The binder covered a largely helical, acidic surface of a bacterial response regulatory domain-containing protein, where glutamates and aspartates lay alongside nonpolar alanine, leucine and isoleucine side chains. The 79-residue minibinder met this surface with its first two helices.

Target sequence: MSDMNMLNGKKVLAVDDEPDILAALVELLDMCEVVTASTFEEANELLISHDFDIAILDIMGVDGYGLLEIANRKSVPAVMLTAHAFTADNLVRTIKEGAYGYIPKEEITEIAAYLIDALNAQQKGENPWNAWQERLPSSYFERRWGAAWQDQDRDFWEQFKAGLKSRRTGKKKGPN

Starting binder: QANYYRIIFRLMRLFRRRVPKASSPEDIERYLRFFRALRRSLARYMEENGFSGESEDVREILELLERYISKIKAMLRNQ

The two are predicted to dock like this:
């Protein structure tokens, strides 16, 4: 909460093929310099020609995973904001492909908090999924995808949980 | 500073235009979840900022949200 100043003046790329989503993001992030794109080609050109602090990417309609790869190569953290591609398979892929968050569009009013978490994780070199799972706990996904939603990907989820503990030192690693 | 109520109202209008196009129970349920999430977000904002439902703007938004939620529930019953 006291970290809302972190967003002041940040350059944000928002990519979504729905104009009303882009308009909402501009209003929700009025403390930021938001640049919008509605196609993969437009977003790719912007990522090449401009420096951004963070990106918000839809998955469908704009080839969001293709844009995520480009953002990662330019060291731009990206959060995925999606409706139609909000599935367990896409969550796993989003984590594997190095995003800093995965957000359903019904949570769009909380976008600033997710961006702050992502920027904090990048700045501190911490695992971005630590803060993310506090906002979207497993009970959230159980209601949507069933109690066994992680069963198909158990090896992945075991590695994910281990990665949370092994990426950064903290009180969880012991007393030193 | 963003006008939180204006943002909620914009999001309501954005997804209201899409509800008549919904053709599957999955689409209808997604829209219901969206409007319920907006209602929760508004309620949390009011609690954290000390606003009451007696404000004309807040009352109007709440009435619209309840109307949309009721309409979408009726669409699900007709499946």
């Amino acid at each position: 909460m006291s970290d809302m100043n972190m967003l002041n003046g940040k350059k944000v790329l928002a990519v979504d093929d729905e104009p009303d989503i882009l308009a909402a993001l501009v209003e929700l992030l009025d403390m930021c310099e938001v640049v919008t794109a509605s196609t993969f080609e437009e977003a790719n050109e912007l990522l090449i020609s401009h420096d951004f602090d963070i990106a918000i990417l839809d998955i469908m309609g704009v080839d969001g995973y293709g844009l995520l790869e480009i953002a990662n190569r330019k060291s731009v953290p990206a959060v995925m904001l999606t409706a139609h591609a909000f599935t367990a398979d896409n969550l796993v892929r989003t984590i594997k492909e190095g995003a800093y968050g995965y957000i359903p569009k019904e949570e769009i009013t909380e976008i600033a908090a997710y961006l702050i978490d992502a920027l904090n994780a990048q700045q501190k070199g911490e695992n971005p999924w630590n803060a993310w799972q506090e906002r979207l706990p497993s009970s959230y996904f159980e209601r949507r995808w069933g109690a066994a939603w992680q069963d198909q990907d158990r090896d992945f989820w075991e590695q994910f949980k281990a990665g949370l503990k092994s990426r950064r030192t903290g009180k969880k690693k012991g007393p030193n | 500073q963003a006008n939180y109520y204006r943002i909620i109202f914009r999001l309501m209008r954005l997804f209201r235009r899409r509800v008549p196009k919904a053709s599957s129970p999955e689409d209808i349920e997604r829209y219901l979840r969206f409007f319920r999430a907006l209602r929760r977000s508004l309620a949390r904002y009011m609690e954290e900022n000390g606003f009451s439902g007696e404000s004309e703007d807040v009352r109007e938004i709440l009435e619209l949200l309840e109307r949309y939620i009721s309409k979408i529930k009726a669409m699900l019953r007709n499946q």

All structures and outcomes here were model-based predictions, untested by experiment. Each variant was made from the best design so far, called the template, and compared with it.

## Variant 1: L14H/R18Q

What L14H/R18Q produced was tighter predicted binding. In helix 1, L14 had rested against target D20 and I21; histidine kept both contacts and added a hydrogen bond to target E18. Q18 gave up arginine's salt bridge to that glutamate. A polar ring may have suited this acidic patch better than leucine, although neither replacement was tested alone. This variant became the template.

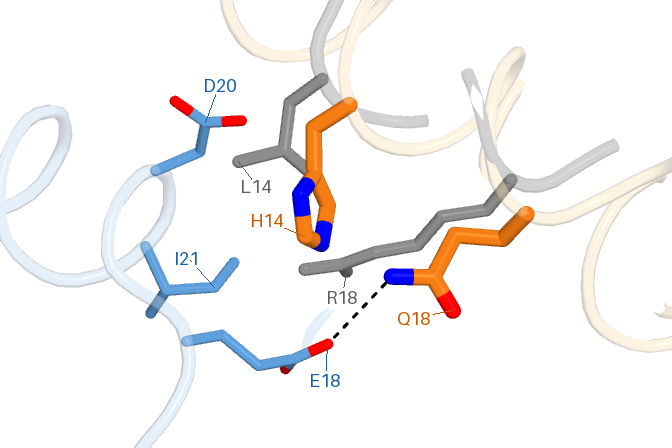
L14H/R18Q beside target E18, D20 and I21, with old side chains gray, new ones orange and target residues blue. The close-ups each come from a single predicted structure, whose polar contacts are dashed; the text counts only contacts that most of the models share.

## Variant 2: F34L/A37G

The modelled grip of the F34L/A37G variant loosened greatly. In helix 2, F34 had lain against target K105 and E106, and A37 against E106. The variant could not be placed reliably on the target. Smaller side chains and glycine's flexibility may together have undermined this helix, and the pair was discarded.

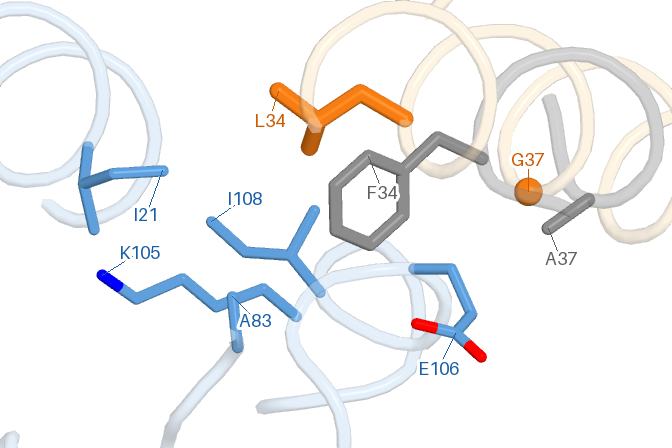
F34L/A37G with target I21, A83, K105, E106 and I108.

## Variant 3: R33H

Judged against the template, R33H diminished predicted binding. In helix 2, arginine had formed a salt bridge with target E106 while lying near the similarly charged target R144. Histidine hydrogen-bonded to R144 but lost the bridge, and binder R30 lost contact with target A83. These losses perhaps outweighed the relief of repulsion, and the template stayed.

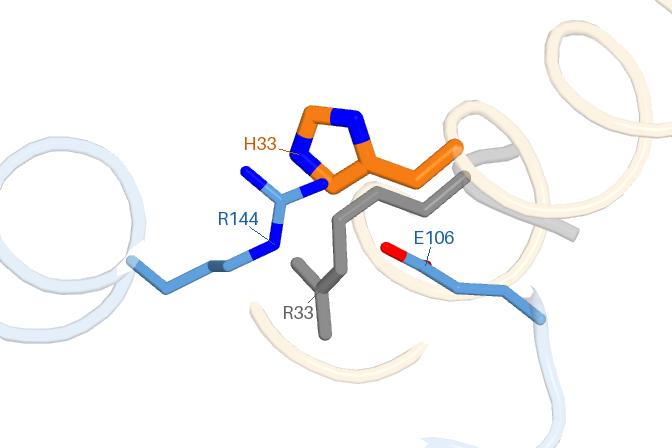
R33H with target E106 and R144.

## Variant 4: F34L

The F34L variant was predicted to bind less strongly. Leucine still met target K105 and E106, so the contacts alone did not explain the decline. The broader aromatic ring may have covered those side chains better in this template, which kept F34.

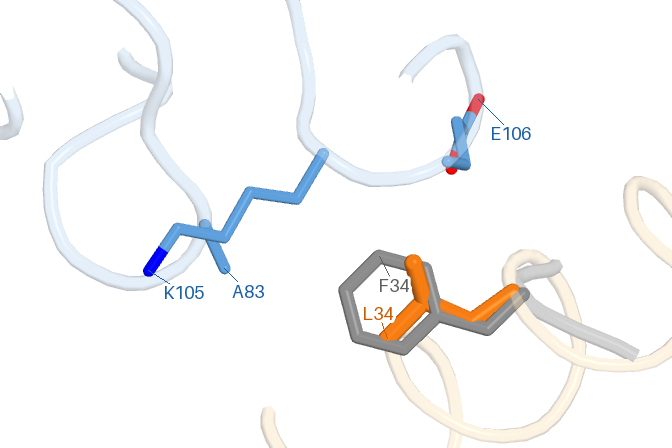
F34L beside target A83, K105 and E106.

## Variant 5: H14R

The H14R variant's computed affinity decreased sharply. Histidine had fitted against target E18, D20 and I21, whereas arginine yielded no trustworthy arrangement of the complex. Positive charge might seem ideal beside two carboxylates, but shape and hydrogen-bond geometry probably mattered more. H14 was retained.

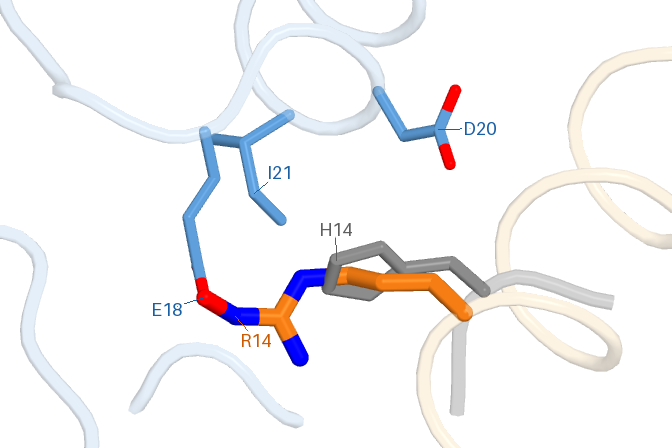
H14R with target E18, D20 and I21.

## Variant 6: R6K/R30M/R33H

Next came R6K/R30M/R33H, and the result was a tighter predicted binder than the template. In helix 1, K6 lost the salt bridge to target E27. In helix 2, M30 still lay against target A83 and H84, without arginine's hydrogen bond, and H33 touched target R144 but made no bridge to E106. Binder R40 also lost its bridge to target E107.

R33H alone had been unfavorable, so its companions apparently offset or altered its effect. Less positive charge near target R144 may have helped, but the contacts offered no clear explanation. All three replacements were carried forward.

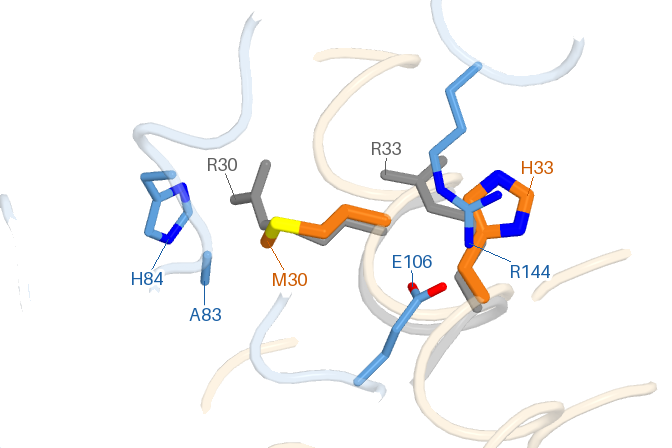
R30M/R33H with target A83, H84, E106 and R144.

## Variant 7: I7A

What I7A produced in the model was tighter binding. Isoleucine in helix 1 had touched target E27 and L28; alanine kept the L28 contact and made a backbone hydrogen bond with E27. Binder N3 and K6 now reached E27 too, and N3 hydrogen-bonded to target D30. The smaller side chain probably let this end of the helix settle closer. A7 entered the template.

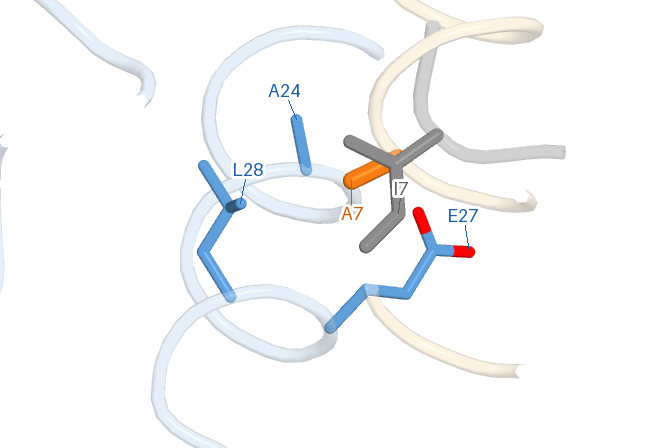
I7A beside target A24, E27 and L28.

## Variant 8: F34R

The predicted grip of the F34R variant loosened. Where phenylalanine had leaned on target K105 and E106, arginine only grazed A83 and E106, and binder M30 lost its contact with target A83. A flexible, charged side chain seemed a poor substitute for a nonpolar one, even near a glutamate. F34 stayed.

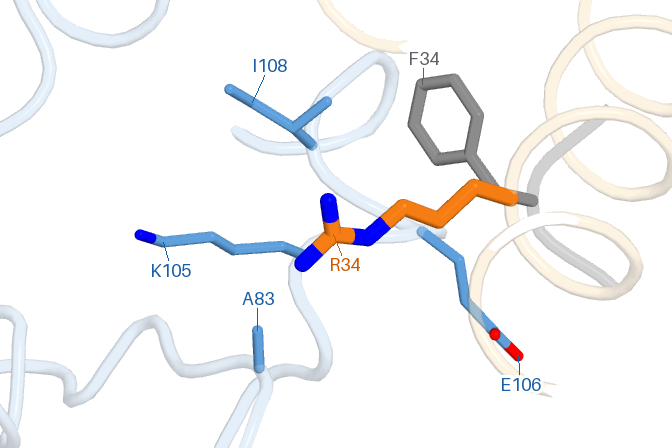
F34R with target A83, K105, E106 and I108.

## Variant 9: F15W

Compared with the template, F15W conferred improved binding in the prediction. Phenylalanine in helix 1 had rested on target I21, while tryptophan only brushed I21, K105 and I108. The larger ring may have filled space between the proteins, but such light contacts did not establish a cause. W15 was carried forward.

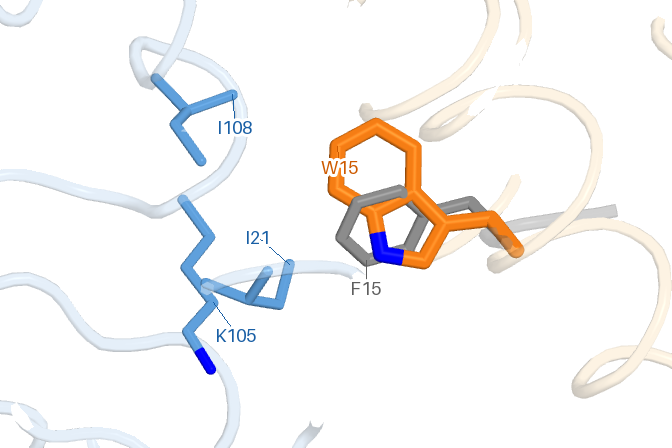
F15W with target I21, K105 and I108.

## Variant 10: R17Q

The R17Q variant was predicted to bind about as strongly as the template. Glutamine in helix 1 lost the salt bridge to target D20 and found no lasting partner, while binder N3 gained contact with target D30. The bridge appeared dispensable, perhaps because binder R10 and H14 also engaged D20. The template was unchanged.

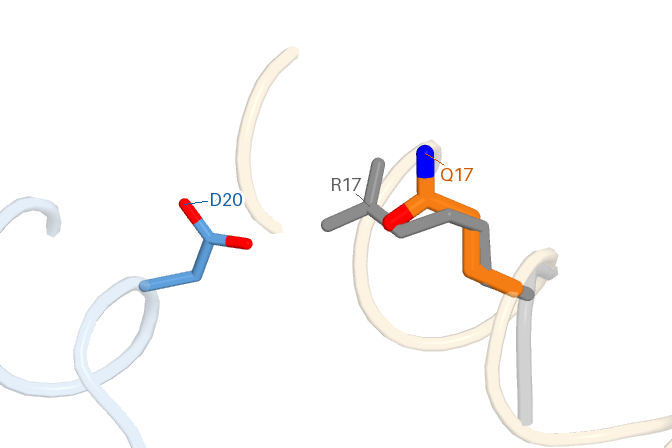
R17Q beside target D20.

## Variant 11: A37G/S41N/S55N

The A37G/S41N/S55N variant's computed affinity was roughly maintained. In helix 2, G37 kept little of alanine's contact with target E106, while N41 preserved the hydrogen bond to target T109 and shifted its packing to E110. Binder loop position 55 had no steady partner before or after. Binder Y4 gained contacts with target L28, T109 and E110, but binder H14 lost target I21. Gains and losses may have cancelled, and none of the replacements was kept.

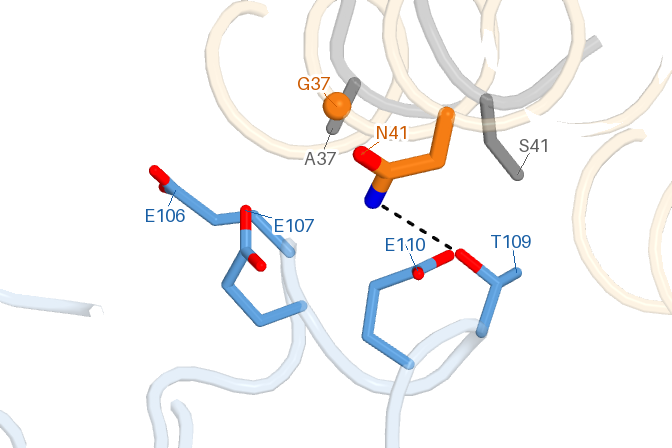
A37G/S41N with target E106, E107, T109 and E110.

## Variant 12: H14P

With H14P under evaluation, the result was a far looser predicted binder. Proline still touched target E18 and D20 but lost histidine's hydrogen bonds to both, along with the I21 contact. Binder R13 replaced R10 in bridging to target D20, and binder A7 lost its hydrogen bond with target E27. Proline lacks a backbone amide hydrogen and probably distorted helix 1. It was discarded.

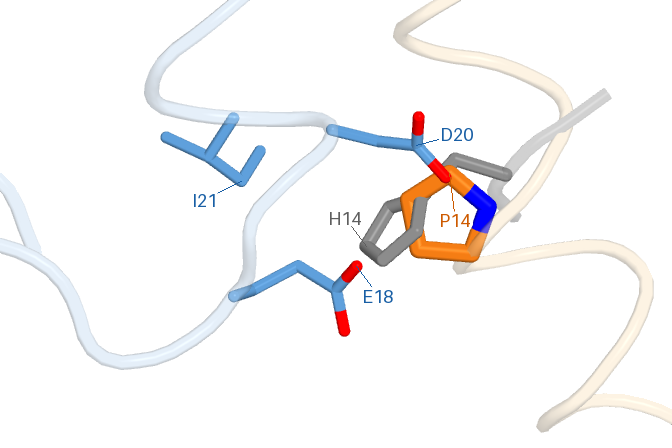
H14P with target E18, D20 and I21.

## Variant 13: S41N

What S41N produced alone was essentially unaltered predicted binding. Like serine, asparagine hydrogen-bonded to target T109, though it lay against E110 instead. Binder Y4 again gained contacts with target L28, T109 and E110. Additional contacts thus brought no evident benefit, and the template kept S41.

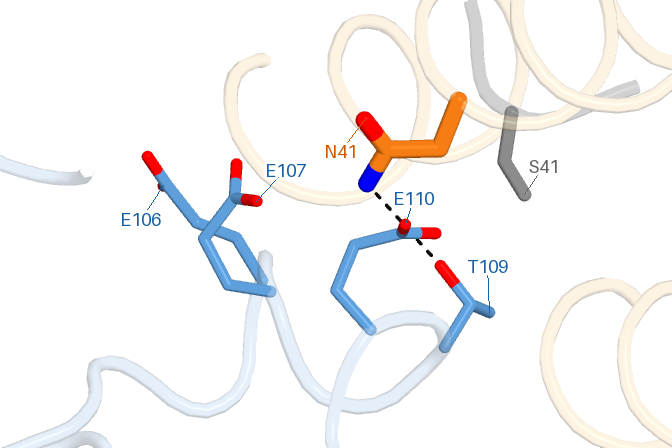
S41N with target E106, E107, T109 and E110.

## Variant 14: E66A

The modelled grip of the E66A variant neither tightened nor loosened appreciably. This helix 3 position made no steady contact with the target as either glutamate or alanine, which probably explained the indifference. The template stayed.

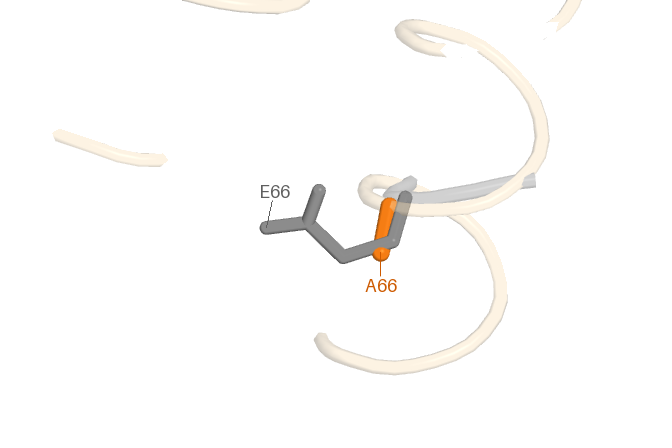
E66A, with no target residue near enough to be drawn.

## Variant 15: F34L

Judged against the current template, F34L conferred little change in predicted binding. Leucine preserved the contacts with target K105 and E106, and binder W15 settled against target I21. The same replacement had been unfavorable in variant 4, so the intervening changes, possibly W15, seemed to have made it tolerable. It was not adopted.

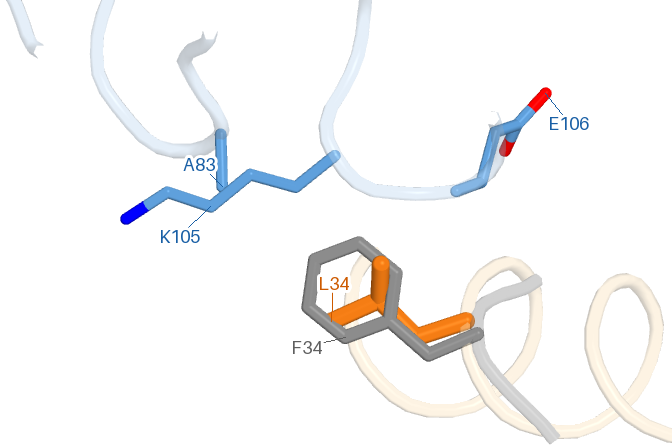
F34L with target A83, K105 and E106.

## Variant 16: A37G

The A37G variant was expected to bind about as strongly as the template. Removing the methyl group left only a glancing contact with target E106. Binder R40 gained salt bridges to target E106 and E107, perhaps in compensation, while binder R17 lost its bridge to target D20. A37 was retained.

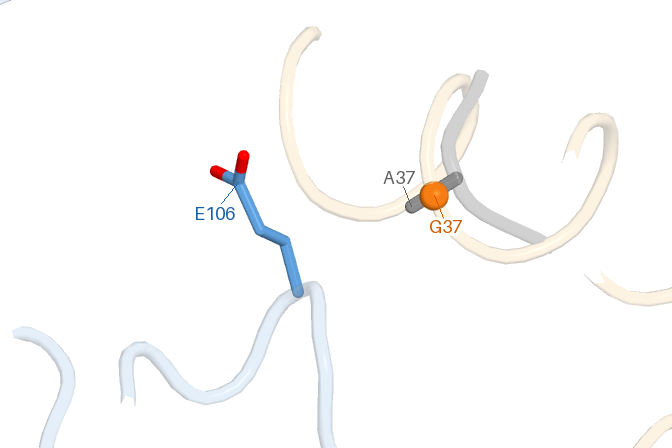
A37G beside target E106.

## What the predictions favored

The best design was variant 9, which carried R6K/I7A/L14H/F15W/R18Q/R30M/R33H. It was predicted to bind far better than the starting design, with a confidently modelled interface.

Final binder: QANYYKAIFRLMRHWRRQVPKASSPEDIEMYLHFFRALRRSLARYMEENGFSGESEDVREILELLERYISKIKAMLRNQ

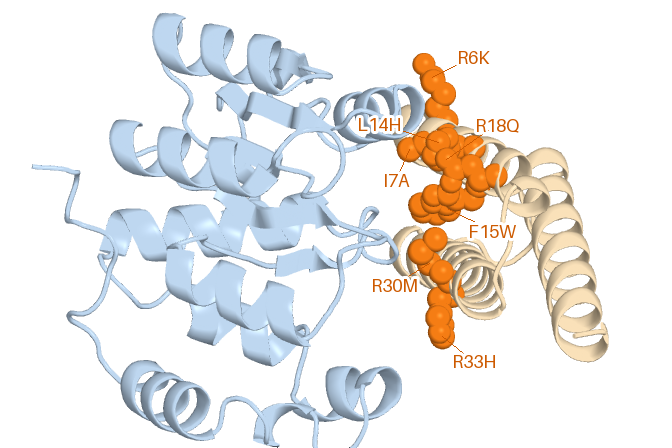
The final complex, with the target pale blue, the binder pale orange and side chains that differ from the start as orange spheres.

Along binder helix 1, the predictions favored a small residue at position 7 beside target E27 and L28, a hydrogen-bonding histidine at 14 against target E18 and D20, and tryptophan at 15. Binder R10, bridging target D20 and E27, and binder L11, against target A24 and I108, also carried the interface but were never varied.

Along helix 2, they favored a nonpolar side chain at 34 over target K105 and E106, with phenylalanine more dependable than leucine. Binder M30 and H33 were favored as part of a group with K6. Position 41 accepted either serine or asparagine as a partner for target T109, and the unvaried binder R44 paired with target E110.

The choices to avoid were arginine or proline at 14, arginine at 34 and, at least on the early template, R33H alone or F34L/A37G together. Although this surface was acidic, the predictions favored side chains that fitted it over added positive charge.